Mth938-like domain-containing protein from Comamonadaceae offers a binder a greasy patch set in polar surroundings. An exposed phenylalanine on a loop sits close to a proline, leucines and a methionine, while arginine, lysine, histidine, glutamine and glutamate side chains lie around them. A binder therefore has to cover the hydrophobic part with well-fitted side chains and still satisfy the polar groups and exposed backbone nearby. The structures and the binding outcomes described here are all computed from predicted interfaces; nothing has been measured.

Target sequence: MQLHSDHADVQMVTAYGPGWIAVDKIEHQGNIVMASSGFLRPWNCTSFDSLTAEHFAALAELNAELIIFGSGAKLRFVHPSWLQPLMAKRIGFETMDTHAACRTYNVLAAEGRNVIAALILE

The starting binder is a 69-residue helical miniprotein that meets the target through its third and fourth helices.

Starting binder sequence: QIEGAAEDIAEMTPDELVRFLLRYRGESGAFYRIYYVAYVKLRKGGMSEEEIERLFDELAERLEEAMNQ

Modelled complex:
Amino acid sequence: MQLHSDHADVQMVTAYGPGWIAVDKIEHQGNIVMASSGFLRPWNCTSFDSLTAEHFAALAELNAELIIFGSGAKLRFVHPSWLQPLMAKRIGFETMDTHAACRTYNVLAAEGRNVIAALILE
Amino acid sequence: QIEGAAEDIAEMTPDELVRFLLRYRGESGAFYRIYYVAYVKLRKGGMSEEEIERLFDELAERLEEAMNQ
Repeated sequence: MQLHSDHADVQMVTAYGPGWIAVDKIEHQGNIVMASSGFLRPWNCTSFDSLTAEHFAALAELNAELIIFGSGAKLRFVHPSWLQPLMAKRIGFETMDTHAACRTYNVLAAEGRNVIAALILE
Repeated sequence: QIEGAAEDIAEMTPDELVRFLLRYRGESGAFYRIYYVAYVKLRKGGMSEEEIERLFDELAERLEEAMNQ
């Protein structure tokens, strides 16, 4: 039985600290969009305060079952109108501090859920 | 169902709205649906976008304080 390859098929947050996370042991210090389906890319924003409705509309186009938004060191809310494209597609949305988002993403990804983490690393 | 639970949102004070929204904080997924529904009902109830912005800035601040404990 090949037990080790199953967890290697889903990228996971393996560590984190102030201003950074490690995905499969590779450190990142810039804001990130990562998917349990296997993509990872820079999130084209510089801070929580630079986010716009267009960032969330773009997340909706990725067609995940659920978006986990890590808002930085603390839970922070975005304007509710920004959620409209997600609601229109029935995509789930959760906001929490970024380290909680990493832990939640790992649990859901390990369960086989189609989940995206959109993370502010402040 | 969420929309039915929020029938009187347009008549709520900010205090009532914070209390109402916090009832859903432990229900995975439901909080953000209710948060969005609140916005939609207030806008359709005639609140201007500027008034909505001020209200949701206040709500966000108060909800963040309560939920970051």

In the starting model, the target's F77 is the hub. Binder residues F31, Y32 and Y35 on helix 3 pack against it, as do A60, L63, E64 and M67 on helix 4. Further along helix 3, Y36 reaches the target's L83, Q84 and M87, and Y39 covers H79, P80 and S81. Near the start of that helix, S28 and G29 hydrogen-bond to the target's E94. On helix 4, F56 packs on P80, while E64 and N68 hydrogen-bond to the backbone of F77 and L75. This design is the first template.

## Variant 1: Y39->N + F56->D

Both changes fall on binder aromatics that touch the target's P80. Y39, on helix 3, also packs on H79 and S81; F56 approaches from helix 4. Asparagine and aspartate are smaller and polar, and aspartate adds a negative charge.

The variant ranks far lower than the template, which stays as it was. The model no longer settles on a trustworthy placement, so no new contacts can be read. Losing two aromatic surfaces beside a proline probably contributes, though the pair cannot be split.

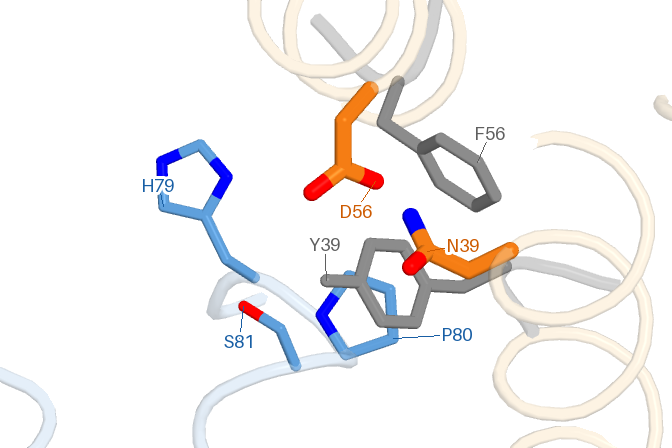
Close-up of Y39->N + F56->D with target residues H79, P80 and S81; the old side chains are gray, the new ones orange and the target's residues blue. Here and below, any dashes link polar atoms that lie close in one sampled model; only those that persist from model to model count as bonds in the text.

## Variant 2: L63->I + E64->D

These neighbors sit on binder helix 4. L63 packs on the target's F77. E64 lies against L75, R76 and F77, and its side chain hydrogen-bonds to the backbone of F77. Both changes are conservative on paper: isoleucine is as greasy as leucine, and aspartate keeps the charge of glutamate on a shorter side chain.

Even so, the variant is predicted to diminish binding severely, and the template is kept. The binder's placement becomes unreliable, leaving no contacts to compare. The shorter reach of aspartate may cost the bond to F77, but the change at L63 could matter just as much.

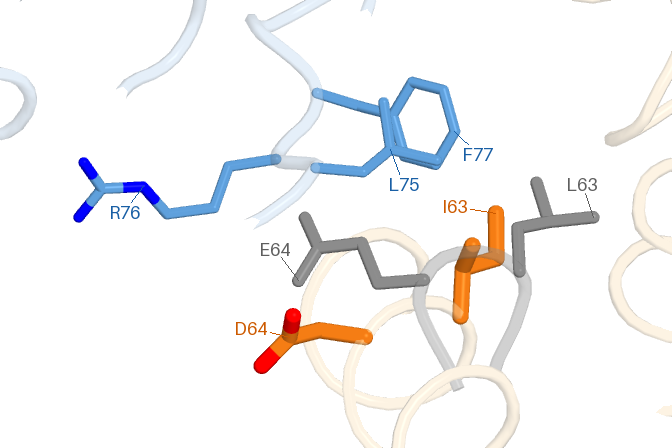
Close-up of L63->I + E64->D with target residues L75, R76 and F77.

## Variant 3: V18->A

V18 is on binder helix 2, away from the interface, with no lasting contact to the target. Alanine trims the side chain while keeping it nonpolar.

This variant ranks higher than the template and replaces it, so A18 is carried forward. A18 makes no steady target contact either. The visible gain is at Y35, whose side chain now hydrogen-bonds to the backbone of the target's V78. How a smaller residue on helix 2 would bring that about is not evident from the contacts.

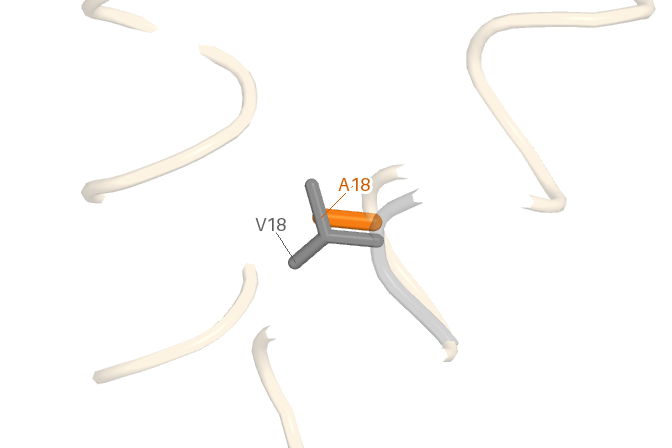
Close-up of V18->A, with no target residue close enough to be drawn.

## Variant 4: R33->I + E64->T

R33, on helix 3, makes only slight contact with the target's M87. E64 has the larger role on helix 4, against L75, R76 and F77, with its hydrogen bond to the F77 backbone. The first change swaps a positive charge for a greasy side chain; the second swaps a negative charge for a short, neutral one.

The combination scores far below the template, which remains in place. I33 has no steady target contact, and T64 only grazes L75 and D97. Y32 also loses its side-chain hydrogen bond to the backbone of T95. The shorter, uncharged residue at 64 is a plausible contributor, since the old contacts there largely vanish, but the two changes are not separated.

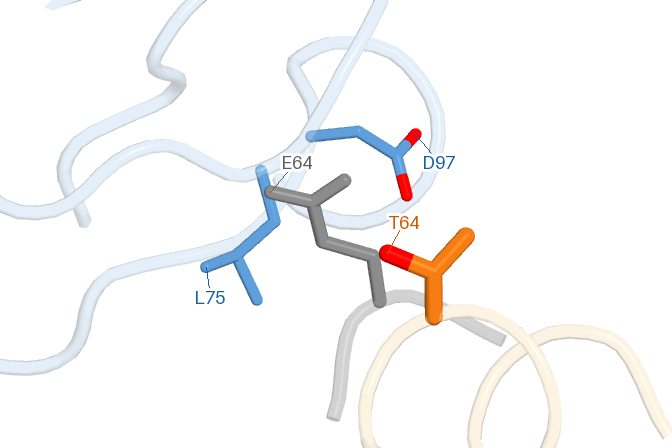
Close-up of E64->T, with the old binder laid onto the new pose and target residues L75 and D97 drawn.

## Variant 5: F31->I + F56->S

Here two binder phenylalanines change. F31 on helix 3 packs on the target's F77, and F56 on helix 4 packs on P80. Isoleucine stays hydrophobic but is not aromatic; serine is small and polar.

The variant is expected to reduce affinity greatly, so the template does not change. I31 still packs on F77, whereas S56 merely brushes H79. Y35 loses both its packing on F77 and its hydrogen bond to V78, and Y32 trades its bond to the T95 backbone for one to V78. New hydrogen bonds from S28 to E94 and T95 do not rescue the score. The loss of hydrophobic bulk at 56 may be part of the cause.

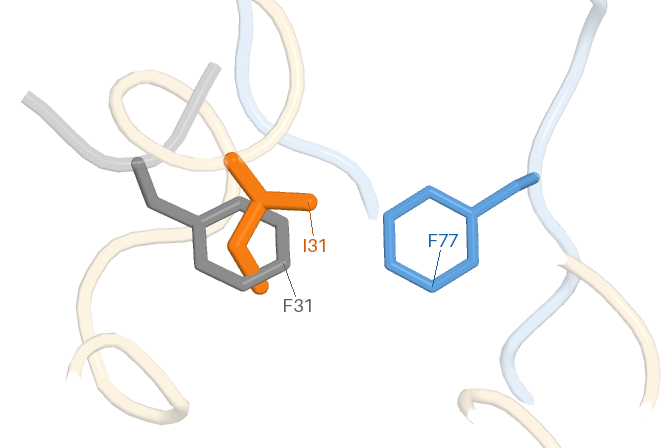
Close-up of F31->I with target residue F77.

## Variant 6: Q1->G

Q1 is in the loop at the binder's start and has no steady contact with the target. Glycine removes its side chain entirely.

Predicted binding stays about level with the template, which is retained. G1 makes no steady contact either, as one would expect of a position this far from the interface.

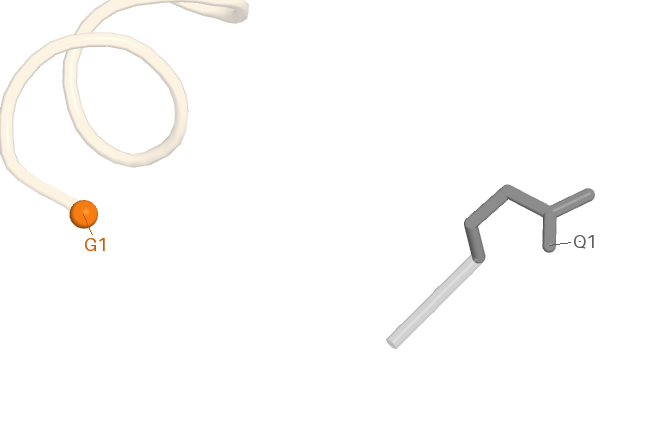
Close-up of Q1->G, with the old binder laid onto the new pose and no target residue close enough to be drawn.

## Variant 7: Y39->F + E64->Q

Y39 packs on the target's H79, P80 and S81, and E64 on L75, R76 and F77 while bonding to the F77 backbone. Phenylalanine keeps the aromatic ring of tyrosine but drops its hydroxyl. Glutamine keeps the length of glutamate but drops its charge.

Close as these replacements are in shape, the variant ranks far below the template and is not carried forward. The modelled pose is too uncertain to show what either new residue touches. Both changes remove polar character, which may matter in these polar surroundings, but their shares cannot be told apart.

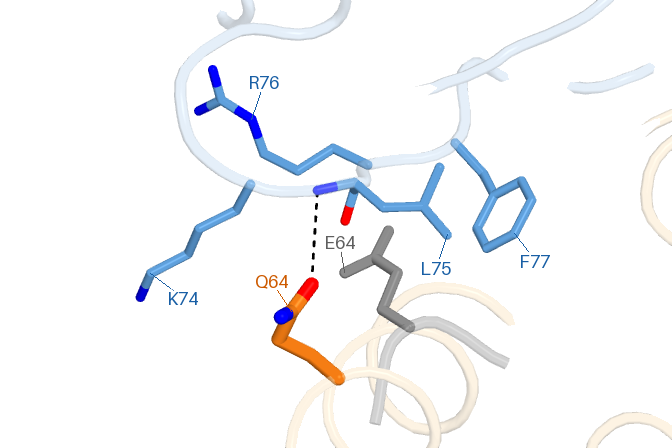
Close-up of E64->Q with target residues K74, L75, R76 and F77.

## Variant 8: F31->L + L63->F

Both binder residues pack on the target's F77, F31 from helix 3 and L63 from helix 4. The changes exchange their side-chain types, leaving one aromatic and one aliphatic residue, but in opposite places.

The exchange is predicted to diminish binding greatly, and the template stands. No dependable pose emerges. Overall greasiness is preserved, so the likelier problem is fit: a larger side chain at 63, a smaller one at 31, or both.

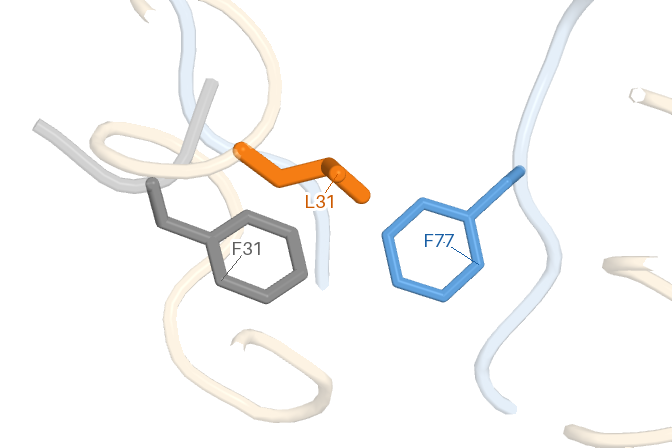
Close-up of F31->L with target residue F77.

## Variant 9: G29->V + Y35->S

G29, near the start of helix 3, makes slight contact with the target's E94. Y35, farther along, packs on F77, P80 and L83 and hydrogen-bonds to the V78 backbone. Valine adds bulk at the first position, and serine removes an aromatic ring at the second.

This variant scores far below the template, which is kept. Its placement on the target is not reliable enough to read contacts. Serine is too small to replace the surface tyrosine offered, a likely loss, though the added bulk at 29 may also hurt.

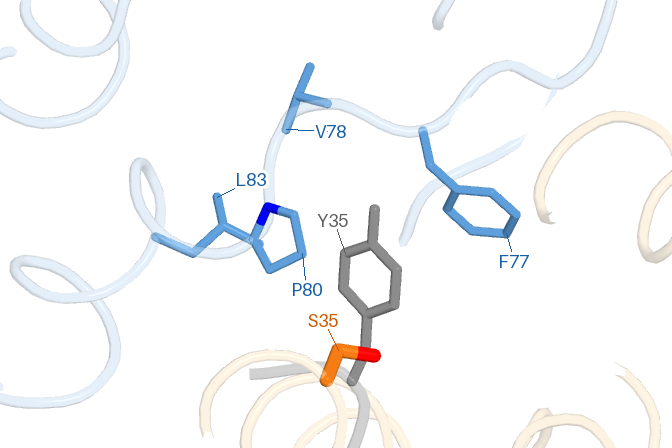
Close-up of Y35->S with target residues F77, V78, P80 and L83.

## Variant 10: S28->P + E53->S

S28, at the start of helix 3, hydrogen-bonds to the target's E94. E53, on helix 4, has no steady target contact. Proline takes away the serine hydroxyl, and serine takes away a negative charge.

The variant is predicted to boost binding and becomes the new template, carrying P28 and S53 alongside A18. P28 packs on E94 instead of bonding to it, while S53 gains a hydrogen bond to the target's H79. That new polar contact may help, but the benefit belongs to the pair until the changes are tested singly.

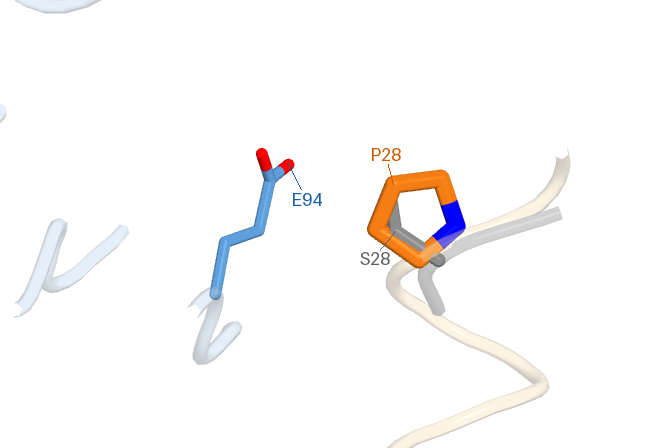
Close-up of S28->P with target residue E94.

## Variant 11: A60->E

A60 is a small residue on binder helix 4, packed against the target's F77. Glutamate is longer and negatively charged.

As a single change, it is expected to reduce affinity greatly, and the template is unchanged. E60 still packs on F77, so contact alone does not preserve the score. The likely trouble is a bulky, charged side chain placed where a small nonpolar one had fitted against an aromatic ring.

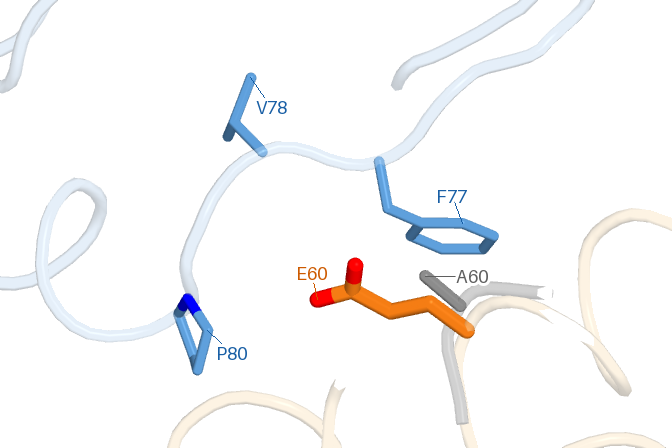
Close-up of A60->E with target residues F77, V78 and P80.

## Variant 12: E64->L

This change tests E64 by itself. The glutamate packs on the target's L75, R76 and F77 and hydrogen-bonds to the F77 backbone. Leucine is hydrophobic and cannot form that bond through its side chain.

The variant ranks lower than the template, which is retained. L64 keeps its packing on L75 and F77 but loses R76 and the hydrogen bond. Nearby, N68 also gives up its packing on L75 and its bond to that residue's backbone. Lost polar contacts are the probable reason, since much of the hydrophobic contact remains.

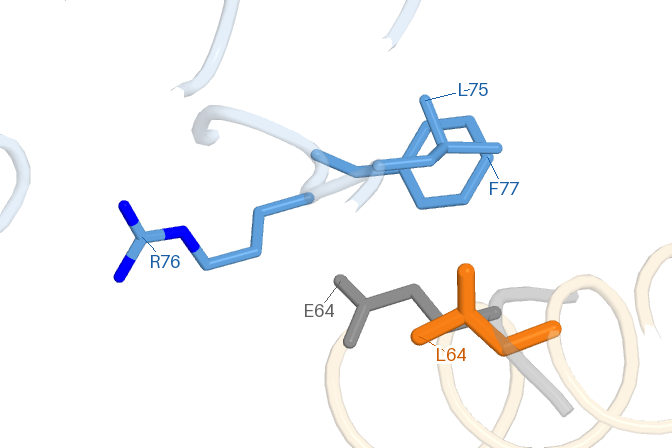
Close-up of E64->L with target residues L75, R76 and F77.

## Variant 13: Y36->N

On helix 3, Y36 packs on the target's Q84 and M87. Asparagine is much smaller, polar and not aromatic.

Binding is predicted to fall sharply, and the template stays. N36 scarcely reaches M87, and the whole pose shifts. P28 leaves E94 for L75 and F77, F31 picks up P80, and Y32 loses E94 and its bond to the T95 backbone. Because this is a single change, the drop does trace to position 36, probably through the loss of a large aromatic surface.

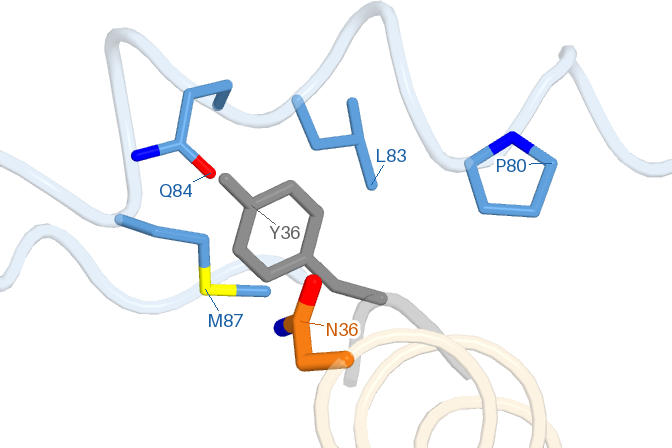
Close-up of Y36->N with target residues P80, L83, Q84 and M87.

## Variant 14: F31->L + Y32->A

F31 packs on the target's F77. Its neighbor Y32 packs on F77, F93, E94 and T95 and hydrogen-bonds to the T95 backbone. Both changes shrink an aromatic residue to an aliphatic one, most drastically at 32.

The variant scores far below the template and is set aside. L31 still packs on F77, but A32 keeps only T95. The pose moves: P28 loses E94, Y35 loses its bond to V78, and Y36 exchanges Q84 for P80 and F93. Less side-chain surface on helix 3 may loosen the original arrangement, with no way to divide the blame.

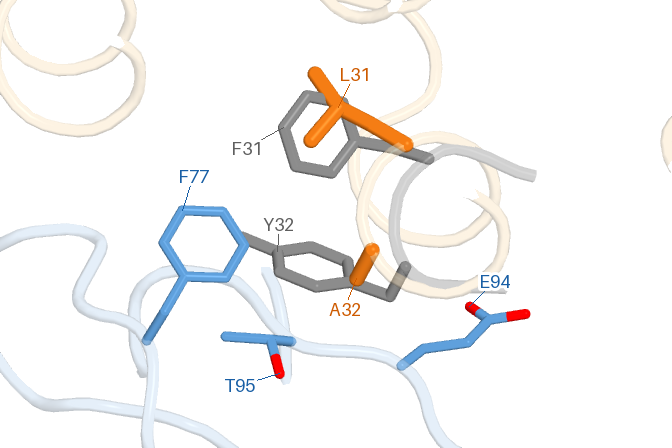
Close-up of F31->L + Y32->A, with the old binder laid onto the new pose and target residues F77, E94 and T95 drawn.

## Variant 15: Y32->S + Y35->W

Y32 packs on the target's F77, F93, E94 and T95, with a bond to the T95 backbone. Y35 packs on F77, P80 and L83, with a bond to the V78 backbone. Serine is small and polar; tryptophan is a larger aromatic that can still hydrogen-bond.

The pair ranks higher than the template and takes its place, adding S32 and W35 to A18, P28 and S53. S32 packs on F93 and hydrogen-bonds to its backbone. W35 holds on to F77, P80 and the V78 bond, though not L83. The broader aromatic surface of tryptophan may favor the greasy patch, but the gain is shared with the serine.

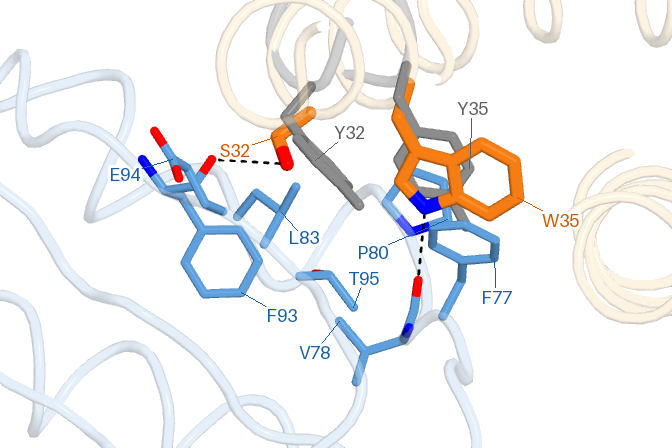
Close-up of Y32->S + Y35->W with target residues F77, V78, P80, L83, F93, E94 and T95.

## Variant 16: G4->E + S32->M

G4, on binder helix 1, has no steady target contact. S32 packs on the target's F93 and hydrogen-bonds to its backbone. Glutamate adds charge away from the interface, while methionine puts a long, greasy side chain at 32.

The outcome is about even with the template, which is kept. E4 remains without steady contact. M32 packs on F77, F93, E94 and T95 but gives up the hydrogen bond, so wider packing and a lost polar contact may roughly offset each other.

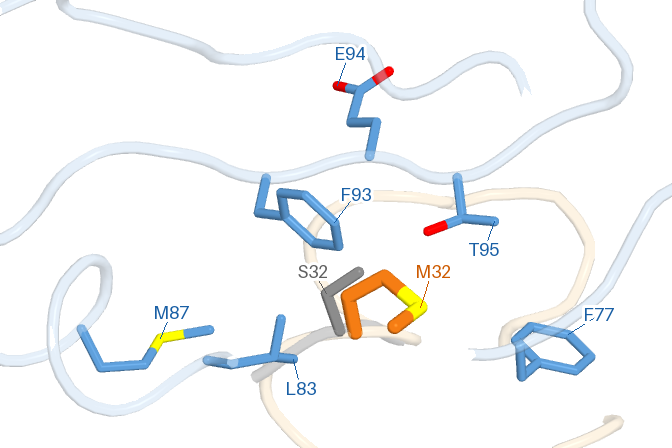
Close-up of S32->M with target residues F77, L83, M87, F93, E94 and T95.

## The final design

The best design is the template from variant 15. It differs from the starting binder by V18->A, S28->P, E53->S, Y32->S and Y35->W, and it is predicted to bind far better than that starting point.

Final binder sequence: QIEGAAEDIAEMTPDELARFLLRYRGEPGAFSRIWYVAYVKLRKGGMSEEEISRLFDELAERLEEAMNQ

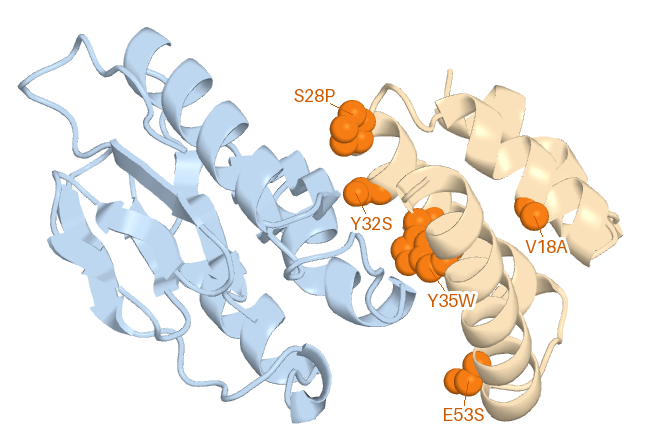
The whole final complex, with the target in pale blue, the binder in pale orange, and the side chains that differ from the start shown as orange spheres.

## What this target wants from a binder

The predictions favor hydrophobic side chains closely fitted around the target's F77 and P80, backed by polar groups that bond to the nearby backbone. The clearest single-change lessons are at three binder positions. Position 36 wants a large aromatic such as tyrosine, near L83, Q84 and M87. Position 60 wants something small and nonpolar against F77, not a long charged residue. Position 64 favors glutamate, which combines packing with a bond to the F77 backbone; leucine does worse even with much of the packing intact.

Other preferences rest on paired changes and deserve more caution. Phenylalanine at 31 and 56, leucine at 63 and tyrosine at 39 are the safer choices, because every variant that alters them ranks far lower, always with a second change present. Position 35 appears to suit a large aromatic that can hydrogen-bond: tryptophan appears in a better-ranked pair, serine in a much poorer one. Position 32 is more tolerant, with serine and methionine scoring about alike in the final setting. Proline at 28 and serine at 53 are supported only together.

The main things to avoid are cutting back the aromatics on helix 3, putting charge against F77 at position 60, and trading the glutamate at 64 for grease. Positions away from the interface are not all silent: trimming V18 helps in the predictions, for reasons the contacts leave open.